# Refining a minibinder against an electron transfer flavoprotein domain

The binder covered a mixed surface on its target, an electron transfer flavoprotein FAD-binding domain protein from Lachnoanaerobaculum. On one side, loops and strands offered backbone groups for hydrogen bonding. On the other, a helix near the C-terminus presented nonpolar side chains, with charged residues at either end. All structures and outcomes here were computed, not measured, with each mutation judged by its predicted effect on the interface.

Target sequence: MEQYLDKNKCLSGNPETADIVISVGRGIRDIRYFNKILKLADMLNAQVVGTRPILDLGWISRDREVGLSGLKIAPKICITFGVSGANFHTMGLRGSNLIISVNNDKKANIFNIADYCVIKDVKSVIDKLCIDISKKRLKNTSDVVSFLLGYFDEYKINEI

Starting binder sequence: MDPRARLARGETPEAREARRERLRELLRVELGRSPEEAEAWADRVDRYRAAVAAGLDPFDVWRN

The binder had three helices and 64 residues, so any higher residue number below belongs to the target. Each mutant was made from, and compared with, the running best, initially the starting binder.

## 1. F59Y

Phe59, in the binder's third helix, rested against target Tyr155, Ile157 and Asn158. Its replacement by tyrosine was predicted to be advantageous, and F59Y became the running best. Tyr59 touched Val118 instead and formed a hydrogen bond to the backbone of Phe152. The added hydroxyl probably gave the ring a polar anchor.

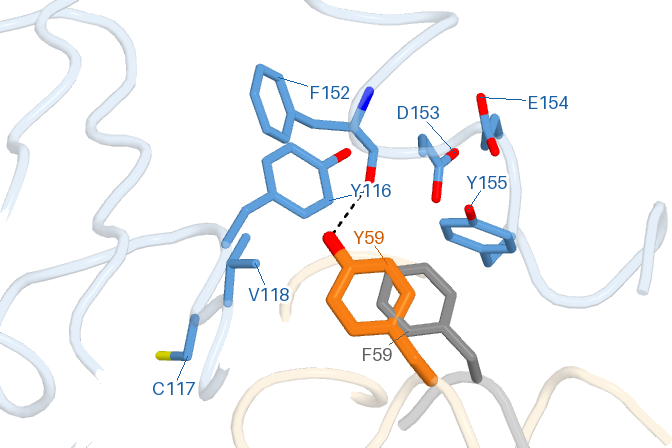
F59Y near target Val118, Phe152 and Tyr155, with the old side chain gray, the new one orange and the target's residues blue. Throughout, dashed lines are the polar contacts of just the one model drawn; only those that persist from model to model count as bonds in the text.

## 2. L31F

Leu31, in the first helix, lay against Ser142, Val145 and Ser146 of the target helix. With phenylalanine there, the modelled interface deteriorated sharply, and the mutant was discarded. No reliable binding arrangement emerged, perhaps because a rigid ring could not fit where leucine had.

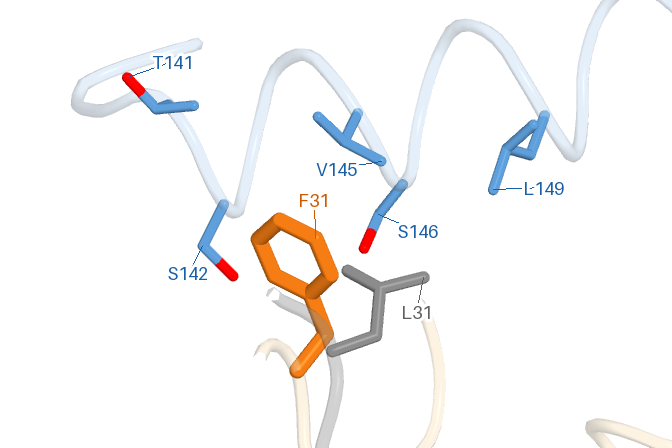
L31F beside target Ser142, Val145 and Ser146.

## 3. L26F

Also in the first helix, Leu26 nestled among target Lys76, Asn97, Leu98 and Val145. Phenylalanine was predicted to be severely damaging and was not kept. The mutant could not be placed on the target with confidence, so crowding of this partly nonpolar site was only a possible explanation.

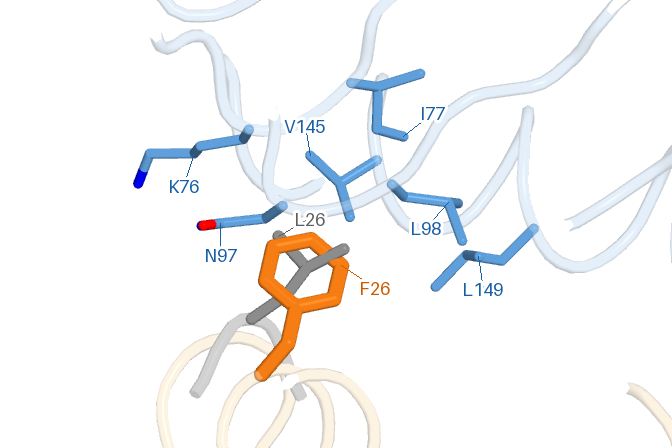
L26F among target Lys76, Asn97, Leu98 and Val145.

## 4. R22I

Arg22 reached from the first helix to hydrogen-bond with the backbone of target Arg94 and Ser96, while its own backbone bonded to Asn97. The change to isoleucine caused a large deterioration in the modelled interface, so arginine stayed. Ile22 still touched Asn97, but the hydrogen bonds vanished, and Leu26 and Glu30 lost contact with Val145 and Thr141, respectively. A short hydrocarbon evidently could not replace a long hydrogen-bond donor.

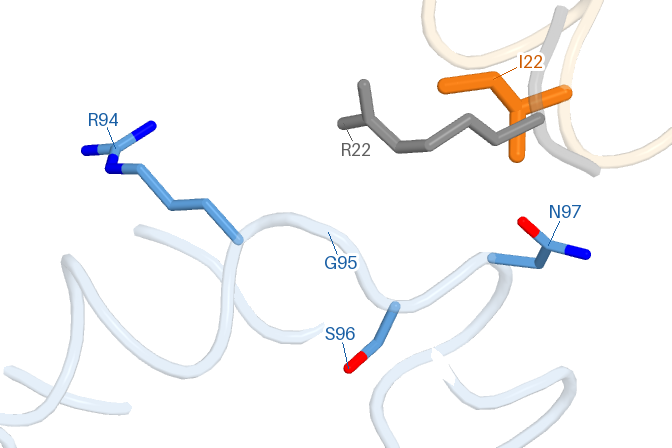
R22I beside the target segment from Arg94 to Asn97.

## 5. D57E

Asp57, in the loop before the third helix, had no persistent contact with the target. Lengthening it to glutamate was predicted to be damaging, and the running best stood. Glu57 formed a salt bridge with target Lys106, and the binder shifted, bringing Pro58 against Ile119 and Trp62 against Lys120 and Val125. Tyr59 lost its hydrogen bond to Phe152, and the new contacts apparently did not compensate for the displacement.

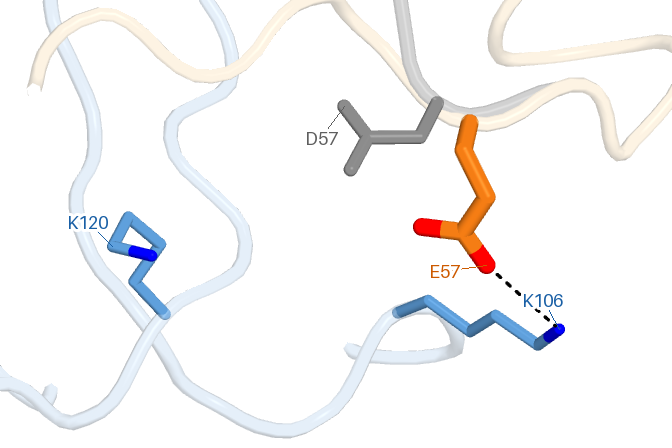
D57E with target Lys106 and Lys120.

## 6. Y48H

In the running best, Tyr48 of the second helix leaned only on target Tyr116. Histidine improved the modelled interface greatly, and Y48H was carried forward with F59Y. His48 touched both Tyr116 and Cys117 and hydrogen-bonded to the Cys117 backbone, while binder Leu27 came against Leu149. Tyrosine had made such a bond in the starting design, so the compact imidazole probably just suited the strand's geometry better once Tyr59 was present.

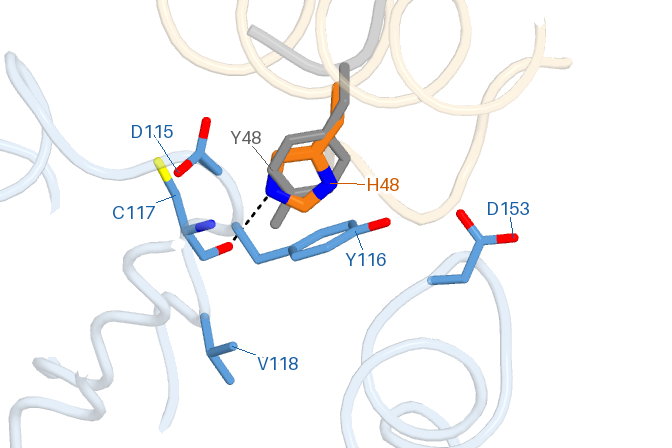
Y48H against target Tyr116, Cys117 and Val118.

## 7. W41R

Trp41, in the second helix, covered target Leu149 and Asp153. Arginine was predicted to be tolerated, though with no gain it was not adopted. Arg41 gave up Leu149 and formed a salt bridge with Asp153, plausibly an even exchange of nonpolar contact for charge pairing.

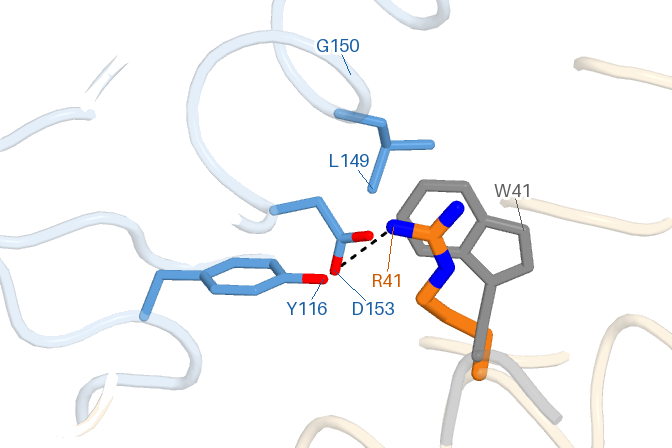
W41R near target Leu149 and Asp153.

## 8. L26K

Binder Leu26, now touching target Lys76, Asn97 and Val145, was changed to lysine. The prediction was of severe damage, and leucine remained. No dependable model of the complex was obtained. A positive charge next to Lys76, in a site that is partly nonpolar, would be expected to fit poorly.

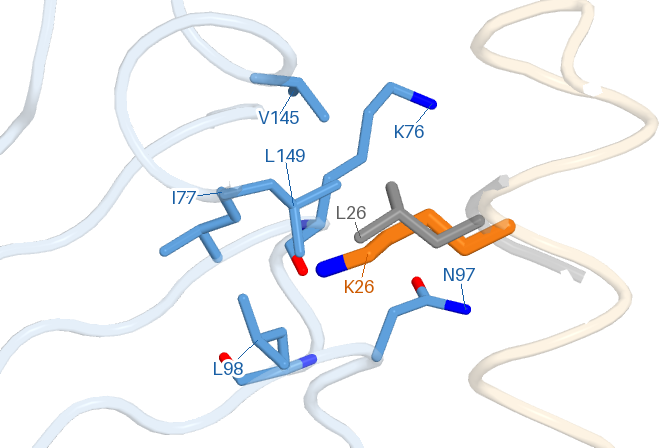
L26K near target Lys76, Asn97 and Val145, with the mutant superimposed on the earlier design's pose.

## 9. R44H

Arg44, in the second helix, made a salt bridge with target Asp153. Histidine left the modelled interface about as good as before, and the running best was retained. His44 touched and hydrogen-bonded to Asp153. Binder Leu23 gained contacts with Leu98 and Asp115, and Glu25 bonded to Asn97, while Leu27 left Leu149 and Trp41 left Asp153. These changes seemed to balance.

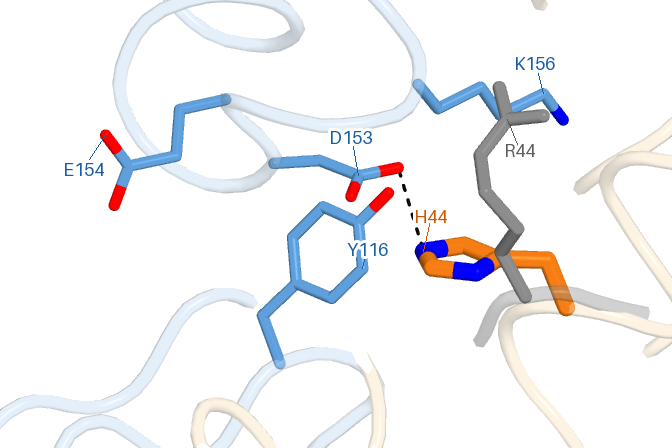
R44H beside target Asp153 and Glu154.

## 10. E25L/E30D/R33N/Y59D

Glu30, in the first helix, made a salt bridge with target Lys76, hydrogen-bonded to Ser142 and touched Thr141 and Val145. Glu25 and the loop residue Arg33 only grazed Asn97 and Ser146, respectively, while Tyr59 bonded to Phe152 and lay against Glu154 and Ile157. Together the four mutations were predicted to be highly damaging, and none was kept.

The binder shifted. Asp30 retained the salt bridge and its backbone bond to Ser142 but lost its other contacts. Leu25 still grazed Asn97, and Asn33 and Asp59 had no steady partner. Shortening residues 30 and 59 probably mattered, although their effects could not be separated.

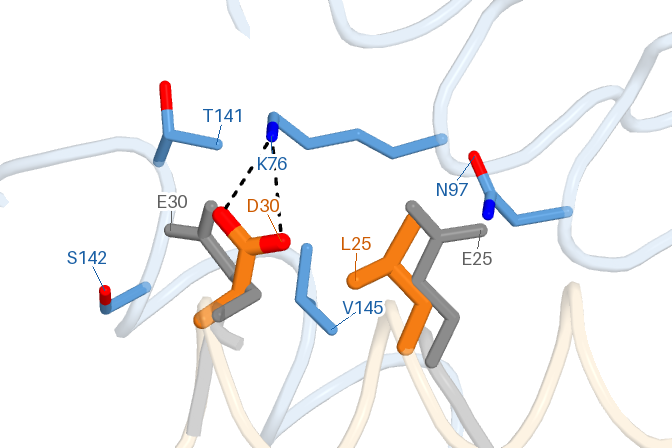
E30D and E25L near target Lys76, Asn97, Ser142 and Val145.

## 11. R44E

This mutation reversed the charge of binder Arg44, a salt-bridge partner of target Asp153. It was predicted to be tolerated, without displacing the running best. Glu44 sat close to the like-charged aspartate, and the surrounding contacts rearranged as they had with histidine. That even an acid was accepted suggested that the original salt bridge contributed little.

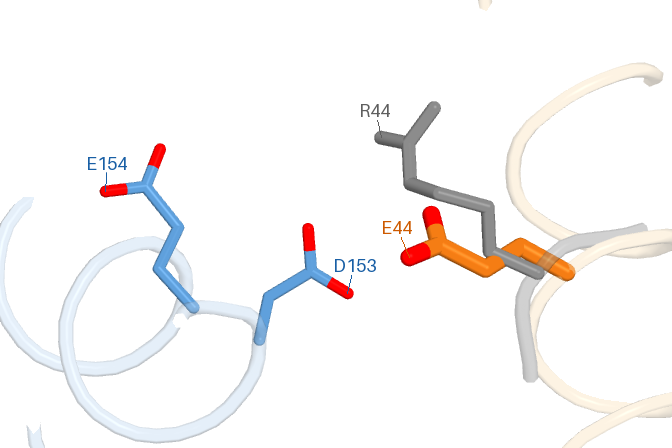
R44E beside target Asp153 and Glu154.

## 12. L26E/L27W/E30Y/R49Y

In the first helix, Leu26 touched Lys76, Asn97 and Val145, Leu27 touched Leu149, and Glu30 linked Lys76 with Ser142. Arg49, in the second, hydrogen-bonded to the backbone of target Asn112 and Ala114. With all four replaced, the modelled interface deteriorated drastically, and the mutant was set aside. It had no credible position on the target. Added bulk, a charge at position 26 and lost polar bonds could each have contributed.

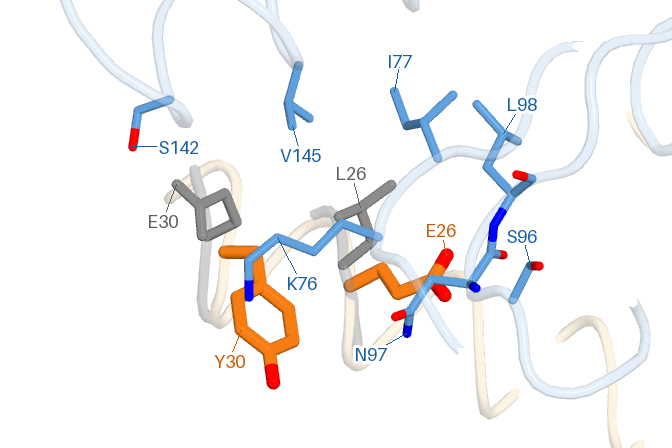
E30Y and L26E near target Lys76, Asn97, Ser142 and Val145, with the mutant overlaid on the earlier design's pose.

## 13. E30M/L31N/R33Q/Y59H

Binder Glu30 and Leu31 held the target helix around Ser142 and Val145, Arg33 brushed Ser146, and Tyr59 bonded to Phe152. The combined changes were predicted to be very damaging and were dropped. Met30 still touched Lys76, Thr141 and Ser142 but could form neither the salt bridge nor side-chain hydrogen bonds. His59 touched Val118 without bonding to Phe152, and Gln33 made no lasting contact. Asn31 gained hydrogen bonds to Ser142 and Ser146, apparently too little to offset the losses.

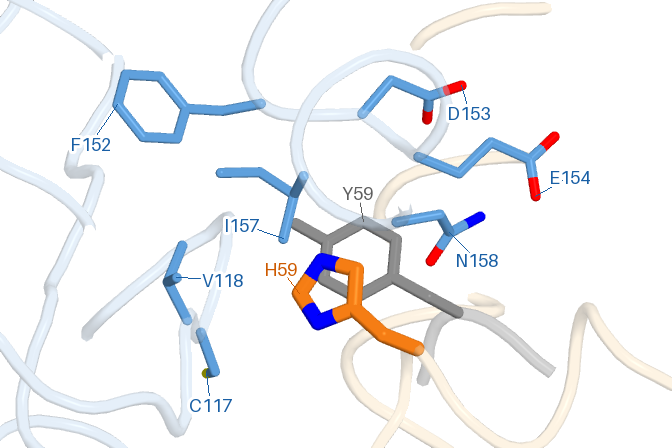
Y59H near target Val118, Phe152 and Ile157.

## 14. D2S/A5E/H48F/Y59F

Asp2 and Ala5, in the binder's opening loop, had no steady target contacts, whereas His48 and Tyr59 bonded to the backbone of Cys117 and Phe152, respectively. The modelled interface deteriorated greatly, leaving the running best unchanged. The mutant's placement was too uncertain to interpret. Phenylalanine cannot make either side-chain hydrogen bond, a likely cause, although the loop mutations could not be excluded.

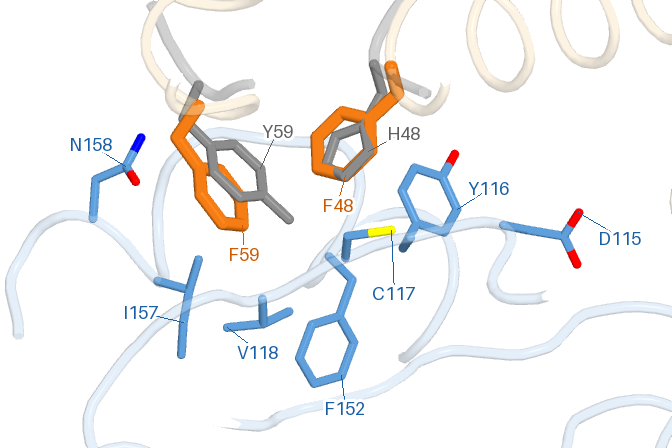
Y59F and H48F near target Tyr116, Cys117 and Phe152.

## 15. V45L

Val45, in the second helix, sat against target Asp115 and Tyr116. Leucine was predicted to be tolerated but offered no advantage, so valine stayed. Leu45 kept the same partners, suggesting room for a slightly larger aliphatic group. Nearby, binder Arg22 exchanged its Ser96 bond for one to the Asn97 backbone and a salt bridge with Asp115.

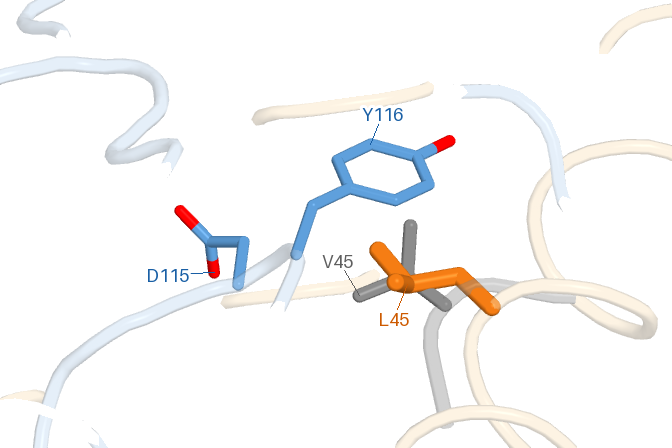
V45L against target Asp115 and Tyr116.

## 16. L26F

Phenylalanine again replaced Leu26, which touched target Lys76, Asn97 and Val145, this time in a binder carrying His48. The modelled interface deteriorated, less severely than before, and the mutation was rejected. Phe26 additionally reached Ile77 and Leu98, and Asp57 paired with Lys120. However, Arg22 traded its bond to Ser96 for other partners, and Leu27 lost Leu149. The larger ring may have gained contacts at the cost of its neighbors' fit.

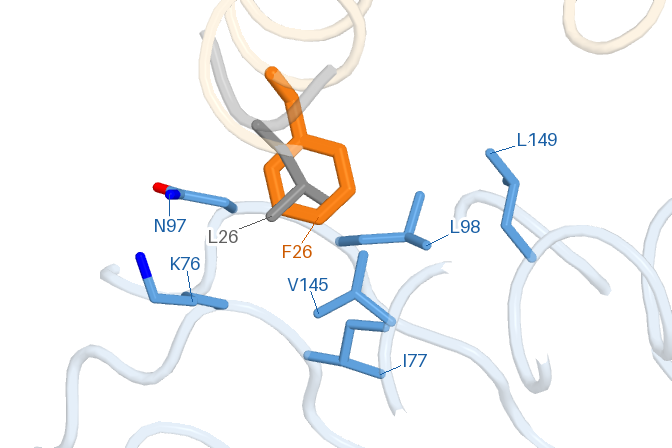
L26F among target Lys76, Ile77, Asn97, Leu98 and Val145.

## 17. Y59G

Binder Tyr59 bonded to the backbone of target Phe152 and touched Glu154 and Ile157. Removing its side chain was predicted to be damaging, and tyrosine was retained. Gly59 made no steady contact and the binder shifted, supporting the idea that tyrosine anchored the third helix.

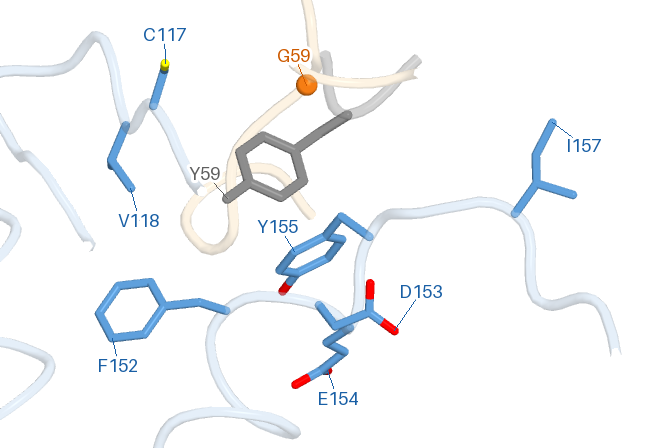
Y59G near target Phe152, Glu154 and Ile157.

## 18. R49F

Binder Arg49 donated hydrogen bonds to the backbone of target Asn112 and Ala114. With phenylalanine in its place, the modelled interface deteriorated steeply, and the running best held. Phe49 merely brushed Ala114. As at position 22, the target backbone seemed to need a donor that a hydrocarbon could not supply.

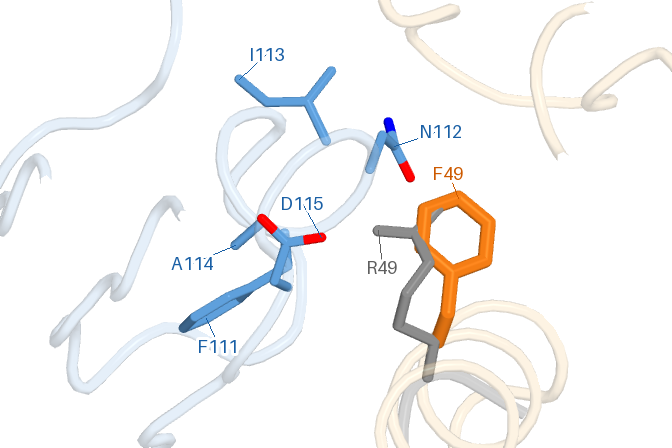
R49F beside the target segment from Phe111 to Asp115.

## 19. R9T/R33W/W41R/W62R

The binder's loop residues Arg9 and Arg33 lightly touched Asn112 and Ser146, respectively. Trp41 covered Leu149 and Asp153, while Trp62, in the third helix, no longer had a steady partner. This combination was predicted to be advantageous and became the running best.

Trp33 settled against Leu149, Arg41 touched Leu149 and Asp153, and Arg62 formed a salt bridge and a hydrogen bond with Asp153. Thr9 made no persistent contact. Nonpolar cover for Leu149 and a new positive partner for Asp153 plausibly explained the gain. W41R alone had been neutral, and none of the others was tested singly.

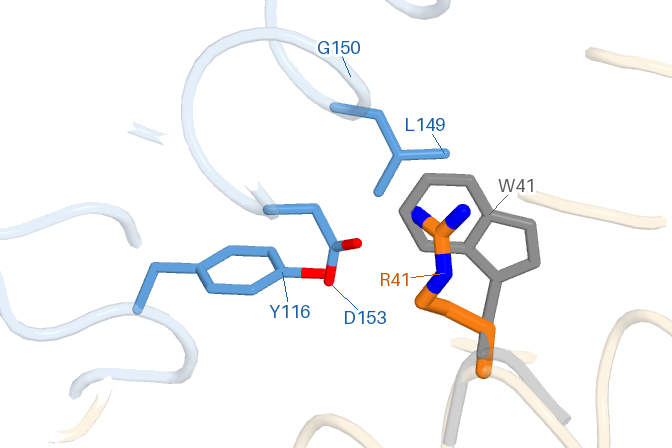
W41R near target Tyr116, Leu149 and Asp153.

## What the predictions favor

The best design overall carried R9T/R33W/W41R/Y48H/F59Y/W62R. Its interface was predicted with confidence and was greatly improved over the starting one.

Final binder sequence: MDPRARLATGETPEAREARRERLRELLRVELGWSPEEAEARADRVDRHRAAVAAGLDPYDVRRN

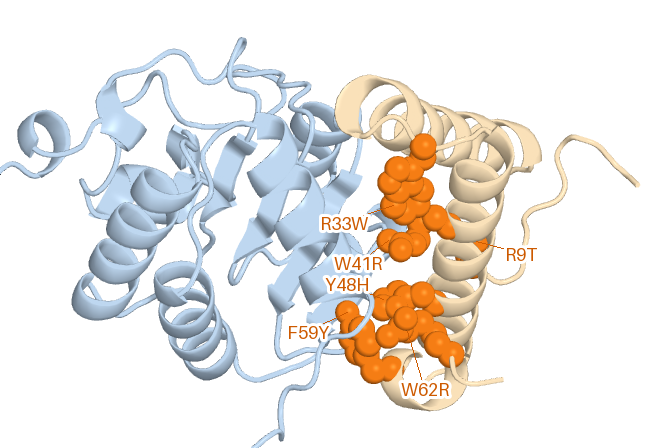
The final complex, with the target pale blue, the binder pale orange and side chains that differ from the start shown as orange spheres.

Above all, the predictions favored side chains that hydrogen-bonded to the target's backbone: binder Arg22 to Arg94 and Ser96, His48 to Cys117, Arg49 to Asn112 and Ala114, and Tyr59 to Phe152. Leucine suited binder positions 26 and 31, on either side of target Val145. Glu30 appeared well matched to Lys76 and Ser142, although it was only ever replaced alongside other residues.

Elsewhere there was more freedom. Position 44 accepted arginine, histidine or glutamate, position 41 tryptophan or arginine, and position 45 valine or leucine. Trp33 against Leu149 and Arg62 against Asp153 were favored as part of a group.

The predictions argued against nonpolar replacements for Arg22 or Arg49, phenylalanine at 26 or 31, lysine at 26, removal of the Tyr59 side chain, and a longer acid at 57 that moved the binder from its position on the target.